# Nanobody designs against the muscle protein UNC-89

A methionine stood out at this site on the muscle M-line assembly protein UNC-89. It lay in a loop leading from a strand into a helix, with valines, a leucine and a proline nearby and several acidic residues around them. The binder was a 112-residue nanobody.

Target sequence: MSRFQKAPAKPAVGKGAPEPAAKKEQGKGEAPVFDVCLPPKQEVVELSGVDFKVKIKGTQPIEVKWTFDGEPLDIDNNVNLEYEVDEDAGEYKLIITEASLDSDSGIYRCIAKNDYGEVFSECDLLLEEMPEHVKQALSEFNKK

Starting nanobody: EVQLVESGGGLVQAGGSLRLSCVASGIDLRYNVMAWYRQPPGNERDWVATIGNHREVYADSVKGRFTVSRDNAKNTLYLQMNSLEPEDTATYYCWDFKNFIWGQGTLVTVSS

Every complex described here was modeled, and every binding outcome is a prediction from those models rather than a measurement. Residues are numbered sequentially along each chain, without an antibody numbering scheme.

In the starting model, the nanobody's CDR1 lay along the target's L47–G49 loop, and CDR3 reached V45, the methionine M130 and their neighbors. CDR2 and the framework residues Y37 and W47 met the target helix carrying H133, V134 and A137. Each design was compared with the baseline, the best design up to that point.

## Design 1: N53D and E56D

Changing N53 and E56 in CDR2 to aspartate left predicted binding about the same. N53 had rested against the target's T97, whereas D53 found no steady partner. Position 56 only grazed target F141 with either side chain. The binder's R55 also lost its hydrogen bond to target N142. The lost contacts appeared to matter little, and the starting design remained the baseline.

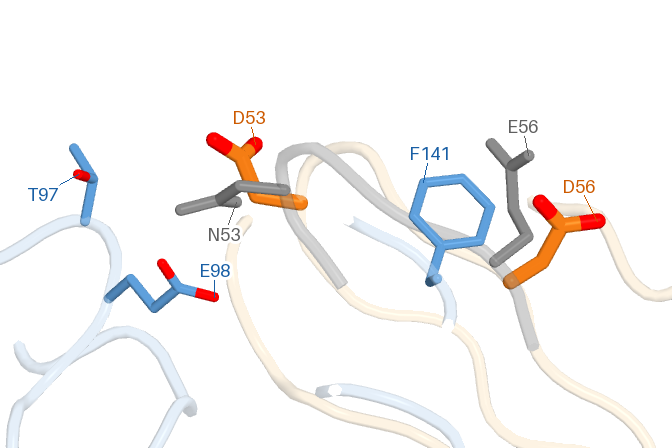
N53D and E56D near target T97, E98 and F141, with old side chains in gray, new ones in orange and target residues in blue. The close-ups each come from a single predicted structure, whose polar contacts are dashed; the text goes by what most predictions agree on, which may be fewer bonds.

## Design 2: Y31T and F97V

Y31T in CDR1 together with F97V in CDR3 gave a large predicted loss. Y31 had formed a backbone hydrogen bond with target G49, another hydrogen bond with E82, and contacts with I95 and T97. F97 had covered the target's nonpolar V45, M130 and P131. The variant could not be placed reliably. Shrinking both rings probably removed much buried surface, though neither change could be blamed alone.

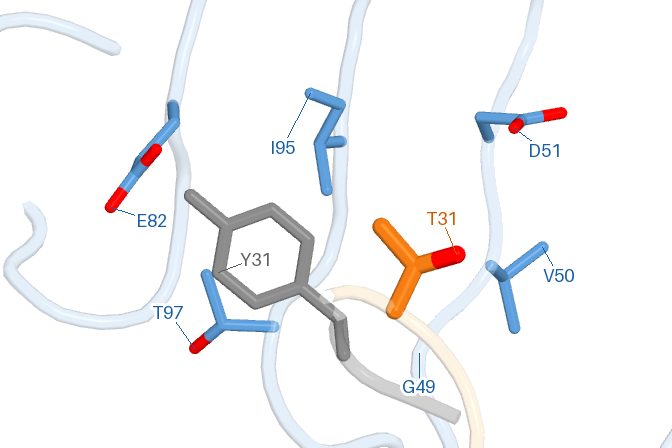
Y31T near target G49, E82, I95 and T97, with the variant laid onto the earlier design's pose.

## Design 3: V57I

V57I in CDR2 made no appreciable difference to predicted binding. Valine had touched A137, L138 and F141 of the target, and isoleucine kept L138 and F141. Elsewhere, the binder's Y31 and Y37 gained packing while T50 and R55 lost some. The helix seemed to accept either branched side chain, and the baseline stayed.

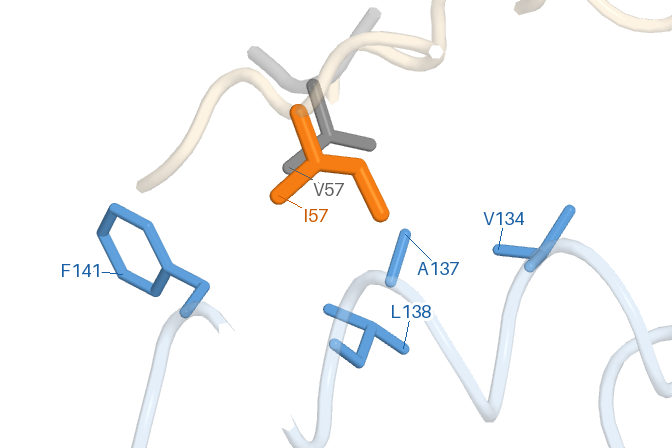
V57I beside target V134, A137, L138 and F141.

## Design 4: F97Y

With F97Y in CDR3, the predicted stability of the complex was essentially unchanged. Tyrosine covered target V45, M130 and P131 just as phenylalanine had, although the binder's R55 lost its hydrogen bond to target N142. The patch apparently tolerated a hydroxyl on the ring. The change was not kept at this stage.

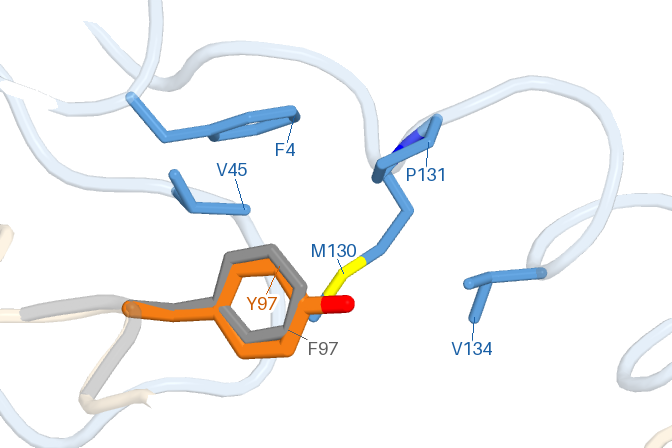
F97Y against target V45, M130 and P131, with the old binder laid onto the new pose.

## Design 5: Y31S and K98L

Combining Y31S in CDR1 with K98L in CDR3 was predicted to destabilize the complex severely. K98 had lain against target V44 and G49 and formed a salt bridge with D51. Leucine could not supply that charge, and serine was too short to fill the space of Y31. No dependable binding mode emerged, and either change may have been responsible.

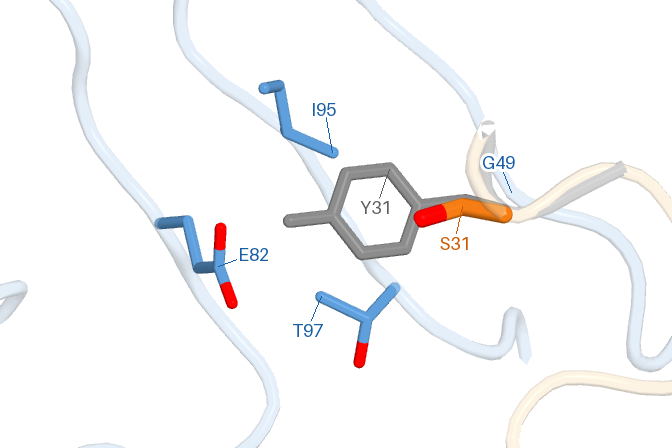
Y31S near target G49, E82, I95 and T97, with the variant laid onto the earlier design's pose.

## Design 6: E56Q and F97N

A large predicted loss followed E56Q in CDR2 and F97N in CDR3. The model no longer settled on a position for the binder. E56 had only brushed target F141, so the likelier cause was the small, polar asparagine replacing a ring over target V45, M130 and P131. The pairing left that an inference.

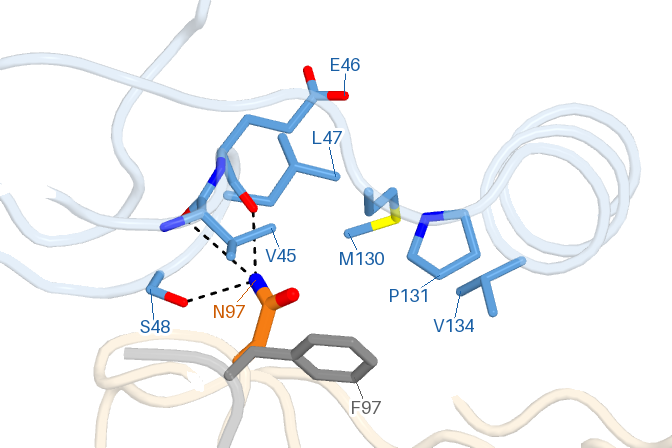
F97N near target V45, L47, M130 and P131.

## Design 7: R30H and F97I

R30H in CDR1 paired with F97I in CDR3 also produced a large predicted loss. R30 had made only marginal contact with target E84, which again pointed toward position 97, although the variant's placement was too uncertain to check. Isoleucine is nonpolar but lacks a broad, flat face, so hydrophobicity alone may not have satisfied the target's M130 patch.

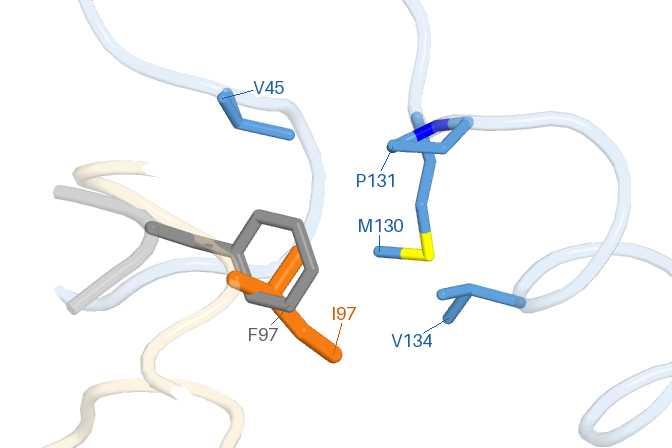
F97I near target V45, M130, P131 and V134.

## Design 8: K98Y

On its own, K98Y in CDR3 was predicted to destabilize the complex. Lysine had offered a flexible chain to target V44 and G49 and a positive charge to D51. With tyrosine, the binder had no trustworthy placement. The missing charge, the bulkier ring or both could have accounted for the loss.

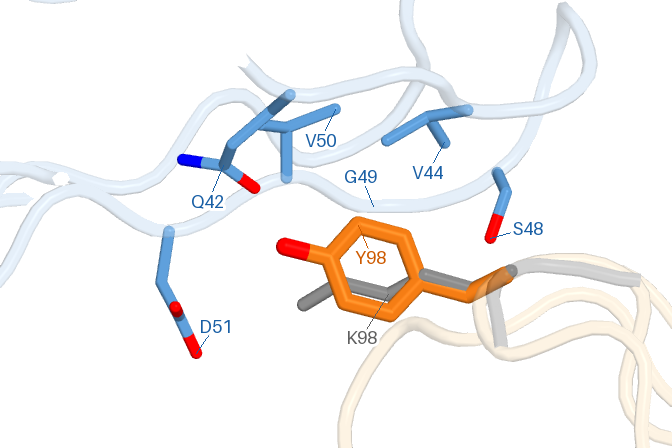
K98Y near target V44, G49 and D51, with the variant laid onto the earlier design's pose.

## Design 9: Y31L and V33D

The CDR1 changes Y31L and V33D brought a large predicted loss. V33 had nestled against target L47, S48 and M130, with a backbone hydrogen bond to S48. Aspartate would have put a charge into that largely nonpolar spot, where shedding water is costly, while leucine removed the ring and hydroxyl of Y31. Both explanations were plausible, but the modeled arrangement was too unsure to distinguish them.

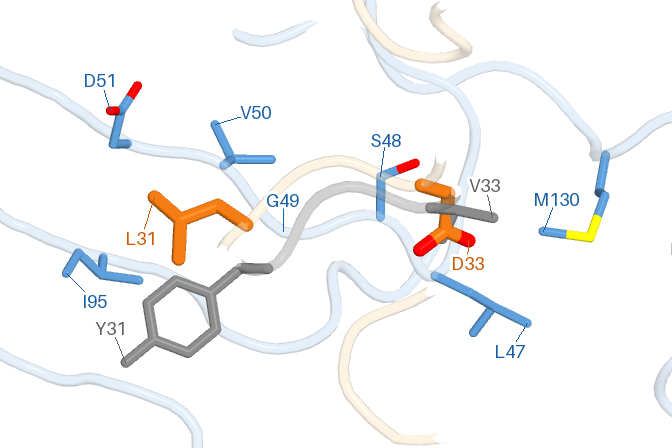
Y31L and V33D near target L47, S48, G49, I95 and M130.

## Design 10: Y31T and N53H

Y31T in CDR1 with N53H in CDR2 led to a predicted loss. Both original residues had touched target T97, and the variant's contacts could not be assigned with confidence. Every design replacing Y31 had fared worse, which suggested that the tyrosine mattered, but each had carried a second change. The starting design was still the baseline.

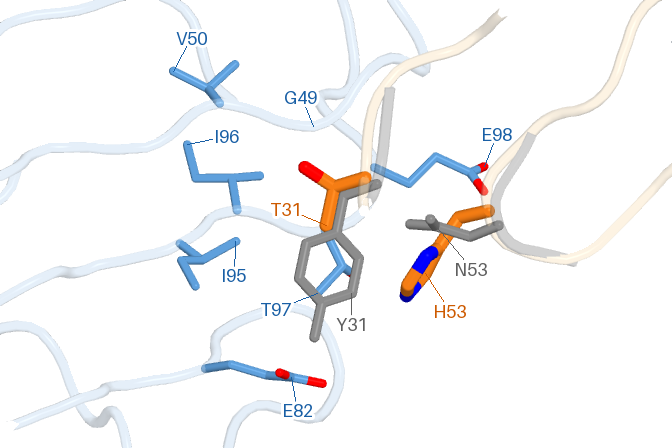
Y31T and N53H near target G49, I95, T97 and E98, with the variant laid onto the earlier design's pose.

## Design 11: F100K

F100K in CDR3 yielded a predicted gain. Phenylalanine had leaned on target V45 and E128, whereas lysine formed a salt bridge with E128. The binder's Y31 also gained packing against target G49. A complementary charge probably suited this acidic spot better than a ring, even at the cost of the V45 contact. This design became the baseline.

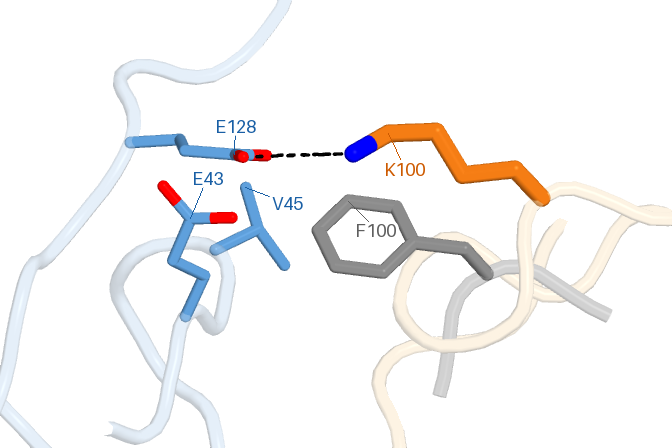
F100K beside target E43, V45 and E128.

## Design 12: V33A

V33A in CDR1 was predicted to stabilize the complex further. In the baseline, valine had touched target V45, L47, S48 and M130. Alanine retained L47 and S48 and made a backbone hydrogen bond to S48. The binder's N53 gained hydrogen bonds to target T97 and E98, while Y31 lost its packing on G49. The smaller side chain may have let the neighboring loops settle into better hydrogen-bonding positions. V33A joined F100K in the baseline.

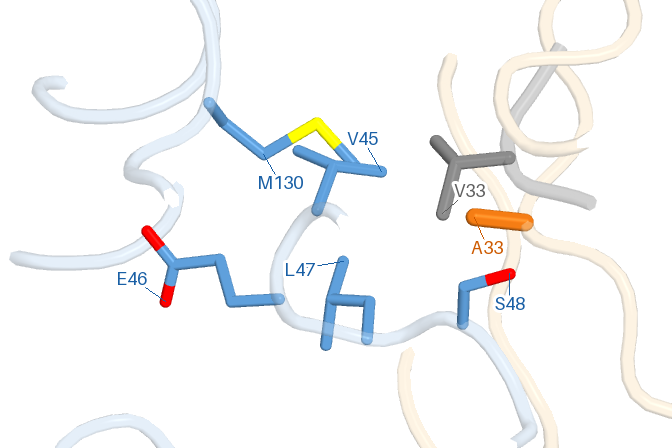
V33A against target V45, L47, S48 and M130.

## Design 13: F97M

The single CDR3 change F97M caused a large predicted loss. Methionine still reached target V45 and M130 but missed P131, and the binder's Y37 lost its hydrogen bond to target H133. Aromatic rings stack well against proline, which a flexible chain does less effectively. With position 97 changed in isolation, this was the clearest evidence that the patch favored a ring. The baseline kept F97.

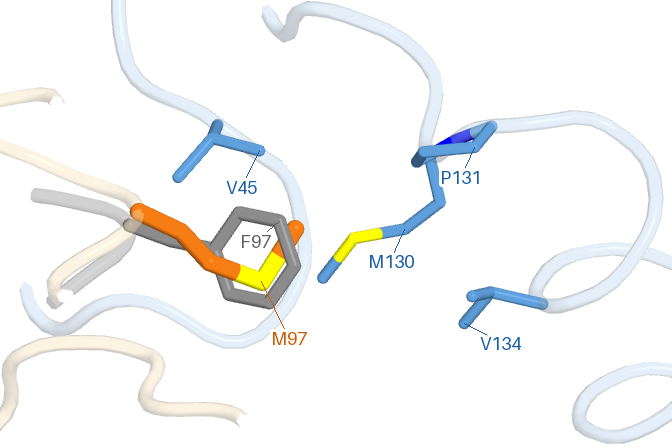
F97M against target V45, M130, P131 and V134.

## Design 14: L29I and V57I

Together, L29I in CDR1 and V57I in CDR2 gave a predicted gain. Position 29 had no steady target contact before or after, and I57 kept target A137 and L138 but lost F141. The binder's Y31 gained packing against target G49 and D51. Against that, its A33 lost contacts with target L47 and S48, its N53 lost a hydrogen bond to target T97, and its R30 approached the like-charged target K93.

These mixed contacts did not explain the gain. V57I had been neutral on an earlier baseline, but neither change was tested alone on this one. Both were carried forward.

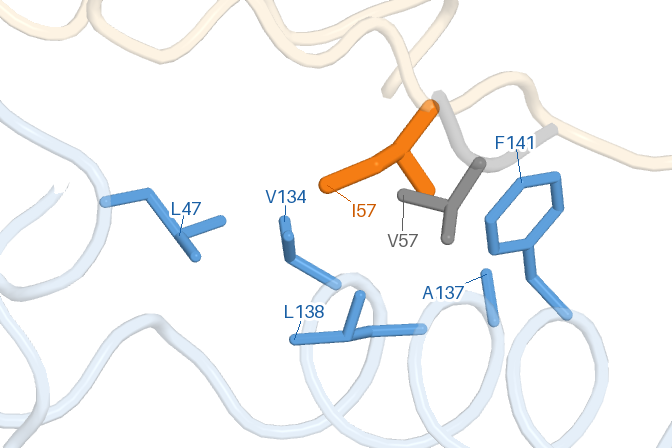
V57I beside target V134, A137, L138 and F141.

## Design 15: G52V and N53Q

The adjacent CDR2 changes G52V and N53Q were predicted to destabilize the complex. Glycine had scarcely reached target L47, while valine pressed against both L47 and M130. Q53 kept a hydrogen bond to the target's T97 backbone and touched E98, but gave up the backbone hydrogen bond with L47 and the G49 contact that N53 had by then acquired.

The binder's I57 regained target F141, while its Y31 and T50 lost packing on target D51 and M130, respectively. The added bulk may have pushed CDR2 out of its close fit. Neither change was kept.

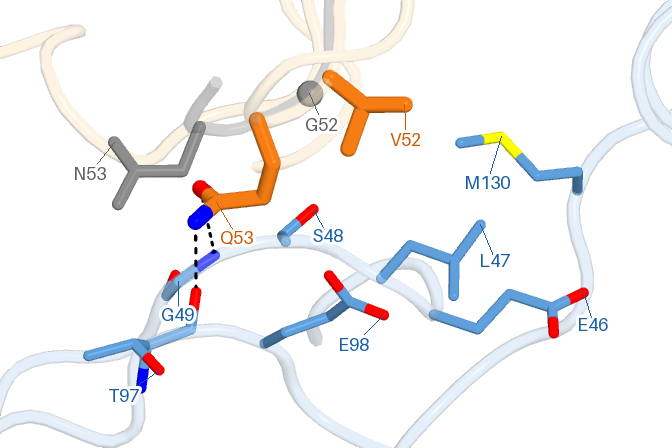
G52V and N53Q near target L47, G49, T97, E98 and M130.

## Design 16: D28S and F97Y

D28S in CDR1 combined with F97Y in CDR3 resulted in a predicted gain. Neither residue at position 28 contacted the target steadily, and Y97 covered target V45, M130 and P131 as F97 had. The binder's R30 no longer sat close to target K93, which may have eased repulsion. F97Y alone had been neutral in the starting design, so the gain could not be assigned to either change here. Both were kept.

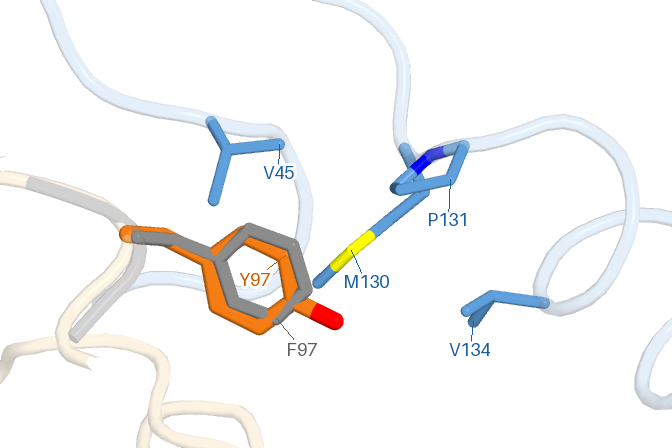
F97Y against target V45, M130, P131 and V134.

## The resulting nanobody

Design 16 was the best overall, carrying D28S, L29I, V33A, V57I, F97Y and F100K. It showed a large predicted gain over the start, and its interface was modeled with confidence.

Final nanobody: EVQLVESGGGLVQAGGSLRLSCVASGISIRYNAMAWYRQPPGNERDWVATIGNHREIYADSVKGRFTVSRDNAKNTLYLQMNSLEPEDTATYYCWDYKNKIWGQGTLVTVSS

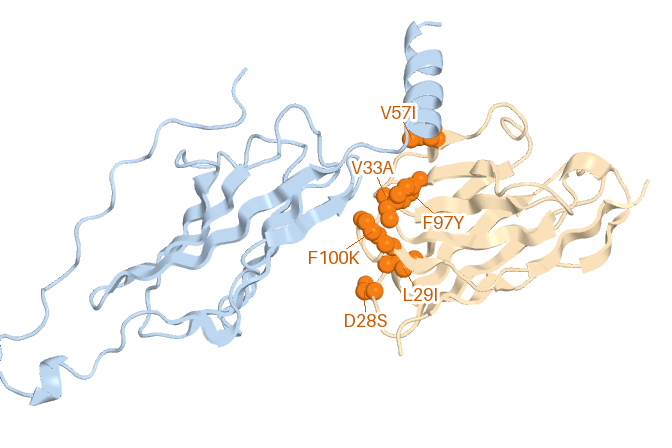
The whole final complex, with the target in pale blue, the binder in pale orange and side chains that differ from the start as orange spheres.

## What the target wants from a binder

The predictions favored an aromatic ring at binder position 97, either phenylalanine or tyrosine, over target V45, M130 and P131. Methionine there was strongly disfavored, as were the paired designs containing valine, isoleucine or asparagine. They also favored lysine at 100, facing target E128, and a small alanine at 33. Lysine at 98 outperformed tyrosine, although its salt bridge with target D51 was absent from the final model.

Y31 appeared worth preserving against target G49, D51 and I95, as did the compact G52–N53 pair beside the target's L47 loop, though the evidence came from paired changes. Along the target helix, the binder's Y37 hydrogen-bonded to H133, W47 and T50 supplied packing, and position 57 accepted valine or isoleucine. The binder's R55 paired with target E98. Y37, W47, T50 and R55 were never varied, and neither was D60, which ended near the like-charged target E140.

Overall, the predictions favored rings at 31 and 97 and positive charges facing the target's acidic residues. They argued against removing those rings and, more tentatively, against a charge at 33 or extra bulk at 52 and 53.